# Fitting a nanobody to a DNA repair methyltransferase

How can a binder grip a surface that mixes acidic side chains, polar amides and exposed backbone with hydrophobic groups? Covering the greasy parts strips water from their polar neighbors, which then need other partners. This is the problem posed by a site of loops and helices on methylated-DNA--protein-cysteine methyltransferase from Candidatus Dojkabacteria.

Target sequence: MSTASDAVFRSLRLVPKGRVVTYGQLASASGIKSARAVGRILHNNPNIETNPCHRVVFADGSLSESFAFGGFEAQYELLRSEGVFFSKNKVDLKISGYHFREVDGSPLS

Starting nanobody: DVQLVESGGGLVQPGGSLRLSCAASESIADILILAWYRQGPGEQRELVAVIFPTGFQSYADSVKGRFTISRDNAKNMVYLLMSNLRPEDTAVYYCNRGREPPWGQGTQVTVSS

In silico complex, binder last:
Amino acid sequence: MSTASDAVFRSLRLVPKGRVVTYGQLASASGIKSARAVGRILHNNPNIETNPCHRVVFADGSLSESFAFGGFEAQYELLRSEGVFFSKNKVDLKISGYHFREVDGSPLS
Amino acid sequence: DVQLVESGGGLVQPGGSLRLSCAASESIADILILAWYRQGPGEQRELVAVIFPTGFQSYADSVKGRFTISRDNAKNMVYLLMSNLRPEDTAVYYCNRGREPPWGQGTQVTVSS
């Protein structure tokens, strides 16, 4: 497991049930320059129960057709069952978005 | 932790059917994802089907409409009913809770004309 991968999964584990973050938010929280690099790391997630990769969405709230554990439909079902709010098949980030915290408690993004 | 053991594979003609079984050593009632994967000769392991505790099911496009995943929580069993089998379905089939090692030995399905 790479250092970048460890950082991403560590940040991902902070995202609570019923909330989501974007790839960009996770990249920032993990010290990773590229949201695409985060996507590659998440695609190789060995354990969705420990590392809730289904809680990561695109900036507009849309879900991934290439979600590793069953594509768009699987990601949608997992998030819906957790109480995530959707508008027209996209996560409503105002209602269901999560904001990582800085060390001093301020919002990271 | 939970051990998953695959069985039910065999040699079958194109168009035939098989039911694969996956026996769990412990309760599967709360396992978030139970899945079947397959790996053909020289290929990477690919996701075939998933099933959630809610009964939600999802399938790879290549098997959609031909394969059905199911779970029996009372018996701690996961099944894959495969219908209208094709030569390209030839593979070792694995049952897993996500993508977590260790993988079982799998069960061989061979579809030959």

Numbering is sequential along each chain, with no antibody scheme applied. Every structure and binding outcome here is a prediction, unsupported by affinity measurements. Each mutant is built from the best design so far and compared with it. Substitutions are always in the nanobody, whose binding loops are CDR1, CDR2 and CDR3.

## 1. L32Y and R99A

What happens when L32Y in CDR1 joins R99A in CDR3?

The pair is predicted to be severely damaging and is dropped. L32 normally rests against target E49 and L78, with a backbone hydrogen bond to E49, while R99 bonds to the target's H43 backbone and lies against its F69. The mutant has no reliable binding pose. Tyrosine may crowd one spot, or alanine may leave the other empty.

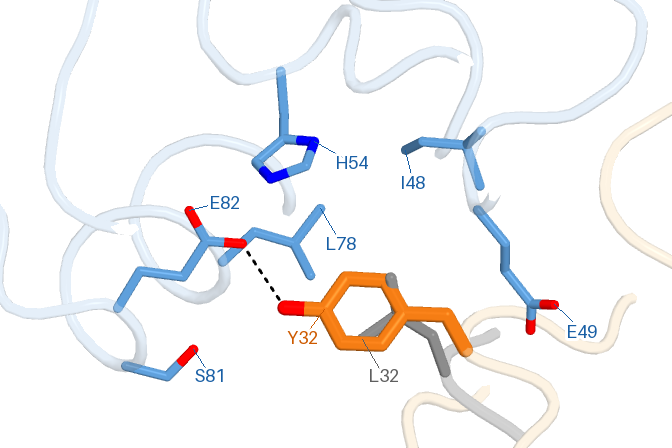
L32Y near target I48, E49 and L78, with the old side chain gray, the new one orange and target residues blue. In every panel, a dashed line is a polar contact in that particular model; some don't hold up in repeat predictions, and the text doesn't count them.

## 2. I31V

How does the design respond to I31V in CDR1?

This substitution is predicted to be neutral and is not kept. Isoleucine and valine both just graze target E49, so the missing carbon probably contributes little.

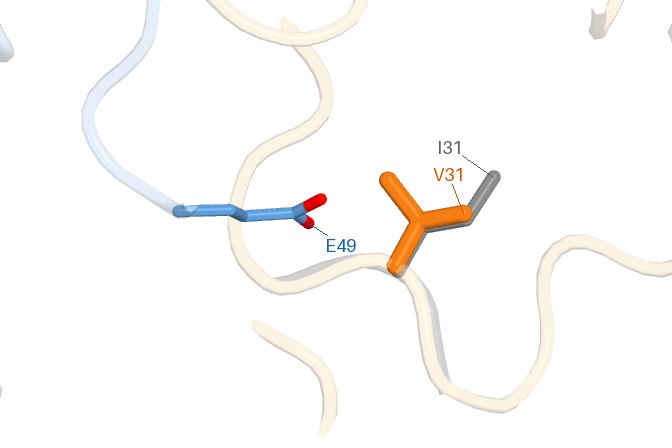
I31V beside target E49.

## 3. P53E and E100Q

What follows from P53E in CDR2 together with E100Q in CDR3?

The combination is computed to be favorable, and both substitutions carry forward. Position 53 has no lasting target contact either way. Q100 still sits against target N47 but lacks the glutamate's hydrogen bond to it. The contacts do not explain the gain, though a neutral amide may be easier to place near the acidic target E49.

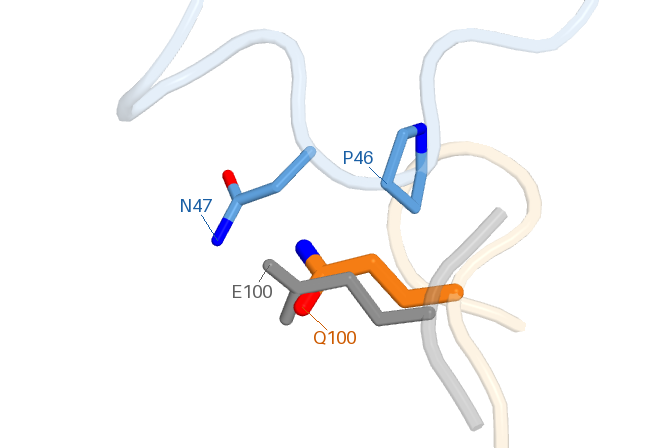
E100Q with target P46 and N47.

## 4. L32G, F52A, R99L and Q100T

How does a mutant with L32G, F52A, R99L and Q100T fare?

It is computed to be strongly unfavorable and is discarded. No trustworthy pose remains. Glycine and alanine remove side chains that cover target E49 and L78 (L32) and A74, E77 and L78 (F52). Leucine cannot supply R99's bond to the target's H43 backbone, and threonine shortens the residue lying on target N47. Any of these losses could contribute.

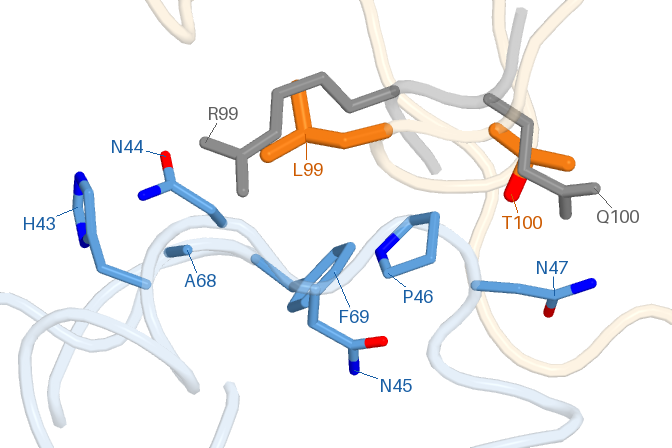
R99L and Q100T beside target H43 to N47, A68 and F69.

## 5. I33L, F52L, T54S and S58T

What is the effect of I33L in CDR1 with F52L, T54S and S58T in CDR2?

Together they are predicted to be advantageous, giving a new best design so far. L33 keeps isoleucine's contact with target I48 and F69. L52 still covers target E77 and L78, but both it and binder F56 lose A74. S54 merely brushes target E77, where threonine forms a hydrogen bond, and T58 lightly meets target G70, E73 and A74. These contacts offer no clear reason for the gain.

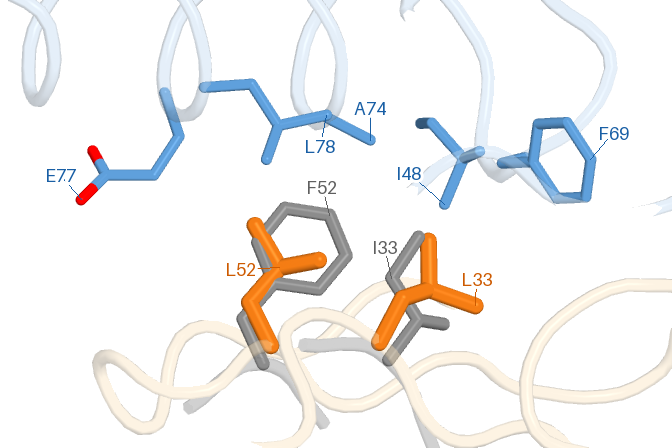
F52L and I33L with target I48, F69, A74, E77 and L78.

## 6. L52F and R99H

Where does pairing L52F with R99H lead?

The result is computed to be unfavorable, so neither is kept. F52 trades target E77 for A74, and binder L32 gains target I48. H99 only skims the target loop, giving up arginine's bonds to the H43 and P46 backbone and its packing on F69. Binder Q100 also loses its backbone bond to P46. This loosening is a plausible cause, though L52F may share responsibility.

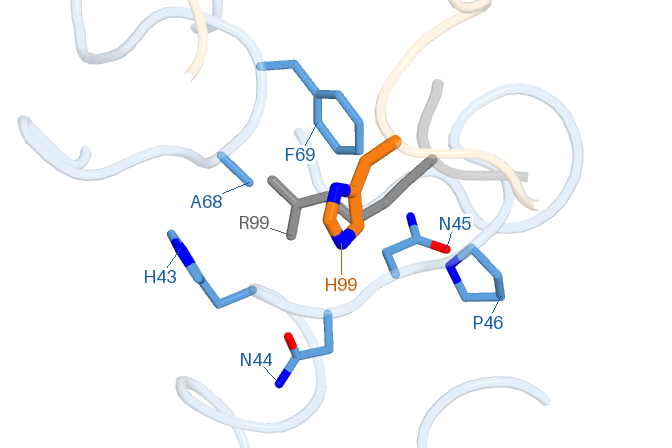
R99H near target H43 to P46, A68 and F69.

## 7. Q57T and R99Q

What does Q57T in CDR2 do alongside R99Q?

This mutant is predicted to be advantageous and becomes the best design so far. Neither residue at 57 steadily touches the target. Q99 gives up arginine's contacts with target H43 and F69 and only grazes P46, so the contacts leave the gain unexplained. A flexible, uncharged amide may cost less to bury here, but Q57T could also matter.

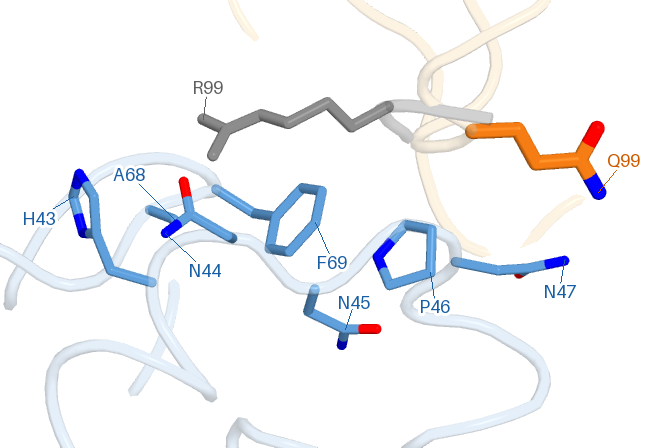
R99Q beside target H43 to N47, A68 and F69.

## 8. L33I, S54T, Q99R and Q100E

What if L33I, S54T, Q99R and Q100E restore the starting residues at these positions?

The reversions are predicted to be highly damaging and are rejected. I33 adds target I48, T54 packs against target E77 while keeping the hydrogen bond, and R99 regains the target's H43 backbone and lies on A68 and F69. However, E100 touches target P46 without glutamine's backbone bond, and binder T58 loses a hydrogen bond to target E73. Added contacts need not help, perhaps because burying the restored charges is costly.

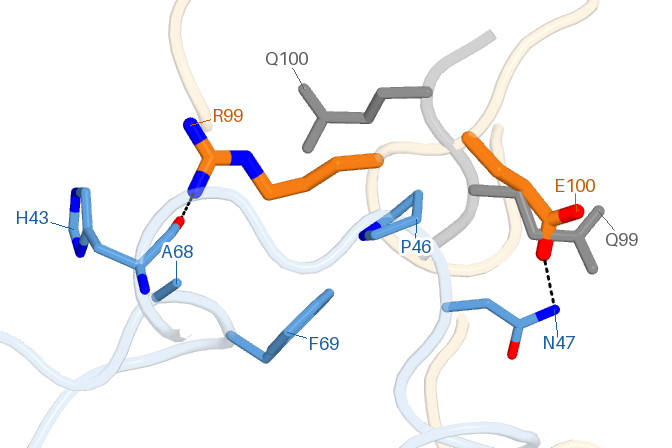
Q99R and Q100E near target H43, P46, N47 and F69, with the old binder laid onto the new pose.

## 9. F56I and G98R

How do F56I in CDR2 and G98R in CDR3 affect the complex?

Their joint effect is computed to be very unfavorable, and both are left behind. F56 ordinarily lies across target E73 and E77, and G98 sits lightly against target F69. The mutant cannot be placed with confidence. Isoleucine may cover the helix less well than a flat ring, or arginine may not fit where glycine does.

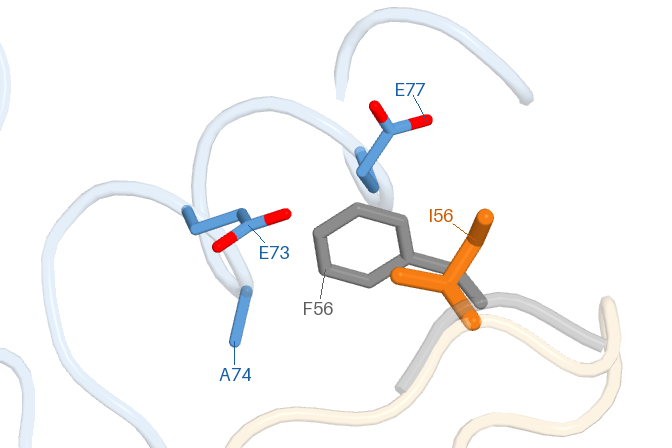
F56I with target E73, A74 and E77.

## 10. S54H and Q99E

What comes of combining S54H and Q99E?

A strongly damaging effect is predicted, and the pair is dropped. H54 retains serine's hydrogen bond to target E77, E99 grazes target N47 as well as P46, and binder Q100 gains packing on P46. These small shifts do not account for the decline. One possibility is charge, since glutamate cannot donate hydrogen bonds and may repel backbone carbonyls.

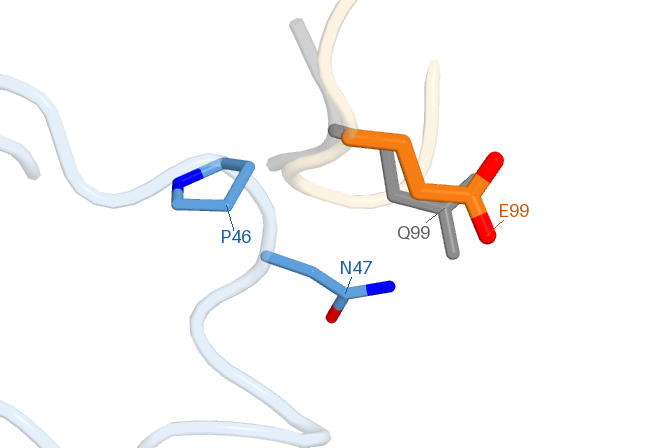
Q99E beside target P46 and N47.

## 11. L32Y and G98A

How does L32Y perform in the company of G98A?

This pairing is computed to be sharply unfavorable and is not retained. No dependable pose is found to replace the one in which L32 nestles against target I48, E49 and L78 and G98 brushes target F69. Both mutants containing Y32 lose their pose, which suggests crowding, but even alanine's methyl group could disturb the loop at 98.

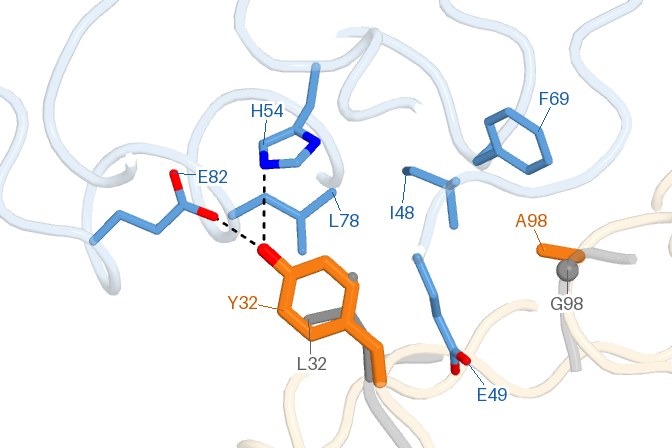
L32Y and G98A among target I48, E49, L78 and F69.

## 12. L52Y

What does L52Y do on its own?

The substitution is predicted to be advantageous and carries forward. Leucine touches target E77 and L78, whereas tyrosine covers A74 and L78 and hydrogen-bonds to the F69 backbone. Binder F56 also regains target A74. There are costs: L32 loses target L78 and its backbone bond to E49, and S54 loses its bond to E77. A ring tipped with a hydroxyl probably suits this spot by serving both the hydrophobic patch and the nearby backbone.

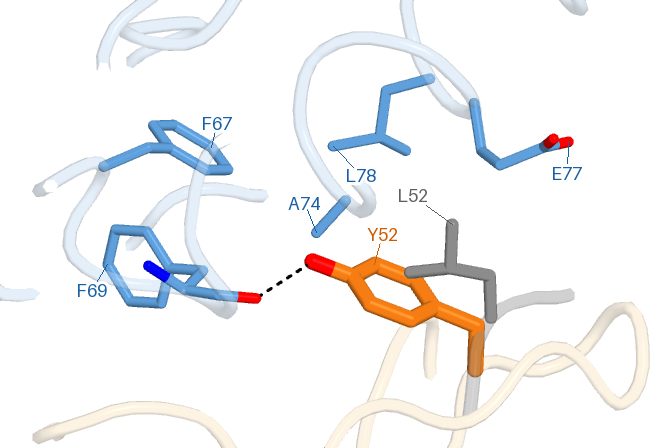
L52Y with target F67, F69, A74, E77 and L78.

## 13. D30G and I31V

What is the result of D30G and I31V, both in CDR1?

They are predicted to be tolerated, with no clear gain, and the best design so far stands. G30 loses aspartate's faint contact with target E49, while V31 keeps isoleucine's. Both positions appear peripheral.

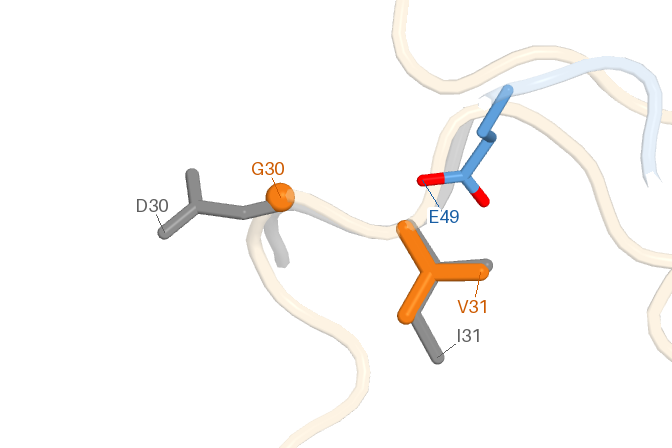
D30G and I31V beside target E49.

## 14. I31V

How does I31V alone behave in the design carrying Y52?

Its computed effect is negligible, and I31 stays. Either side chain only brushes target E49, which fits the earlier indifference to this swap.

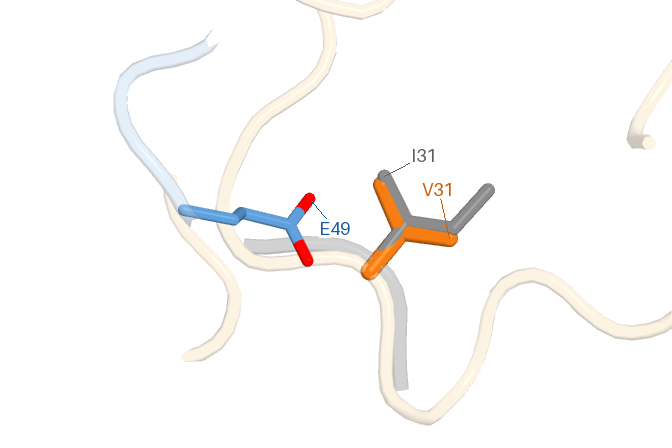
I31V next to target E49.

## 15. G98F and Q99Y

What happens with the neighboring substitutions G98F and Q99Y?

The mutant is predicted to be severely damaging to binding and is set aside. With Y52 present, Q99 hydrogen-bonds to the backbone of target H43 and N45 and rests on F69, while G98 lies close to target N45, P46 and F69. The aromatic pair yields no credible pose, probably because the rings crowd this space or because the amide's bonds are lost.

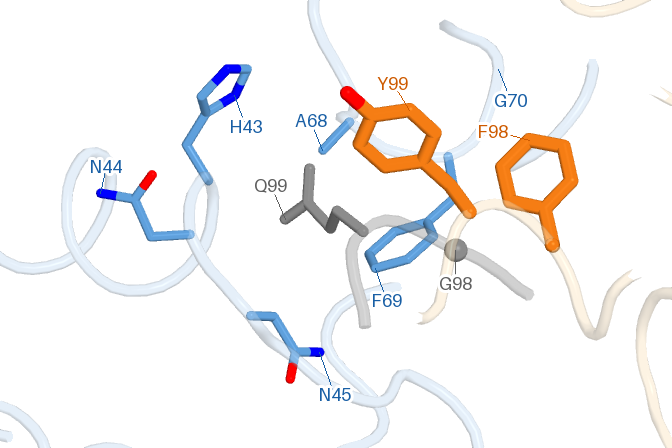
G98F and Q99Y near target H43, N44, N45, A68, F69 and G70.

## 16. D30H, I31N, L33D and Y52F

What do D30H, I31N, L33D and Y52F do together?

This set is computed to be strongly unfavorable and is not adopted. The complex has no reliable pose. Residues 30 and 31 only graze target E49 beforehand, so the other substitutions are likelier causes. L33D puts a charge where leucine meets target F69, and Y52F removes the hydroxyl available to bond with that residue's backbone.

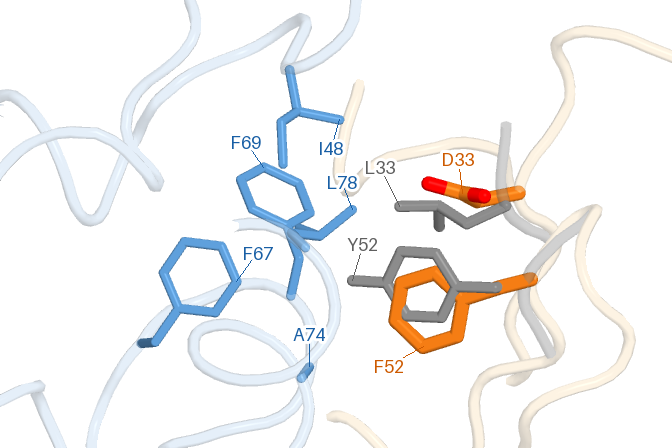
Y52F and L33D near target I48, F69, A74 and L78, with the mutant laid onto the earlier design's pose.

## What this target wants

The best design overall is mutant 12, which carries I33L, F52Y, P53E, T54S, Q57T, S58T, R99Q and E100Q. It is predicted to bind far better than the starting nanobody, with a confidently modelled interface.

Final nanobody: DVQLVESGGGLVQPGGSLRLSCAASESIADILLLAWYRQGPGEQRELVAVIYESGFTTYADSVKGRFTISRDNAKNMVYLLMSNLRPEDTAVYYCNRGQQPPWGQGTQVTVSS

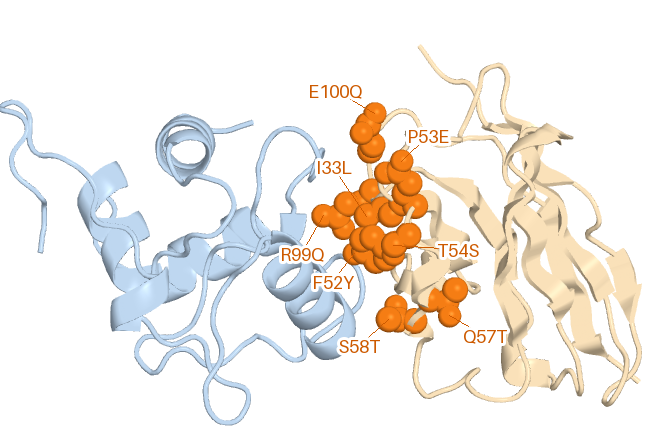
The whole final complex, with the target pale blue, the binder pale orange and side chains that differ from the start as orange spheres.

The predictions favor a binder that gathers around target F69. Binder L33 supplies an aliphatic contact with it, Y52 bonds to its backbone while covering target A74 and L78, and Q99 rests on it while offering a neutral amide to the target's H43 and N45 backbone. Binder F56 lays a ring across target E73, A74 and E77. At target E49, binder L32 provides packing and R97, which is never varied, provides the positive charge for a salt bridge.

The predictions also favor keeping glycine at binder position 98 and glutamine at 100, while 30 and 31 accept modest trimming. They argue against tyrosine or glycine at 32, an acid at 33, loss of the ring at 56, and charged or aromatic residues at 99. These warnings come from combined substitutions and remain tentative. Only L52Y gives a predicted gain in isolation.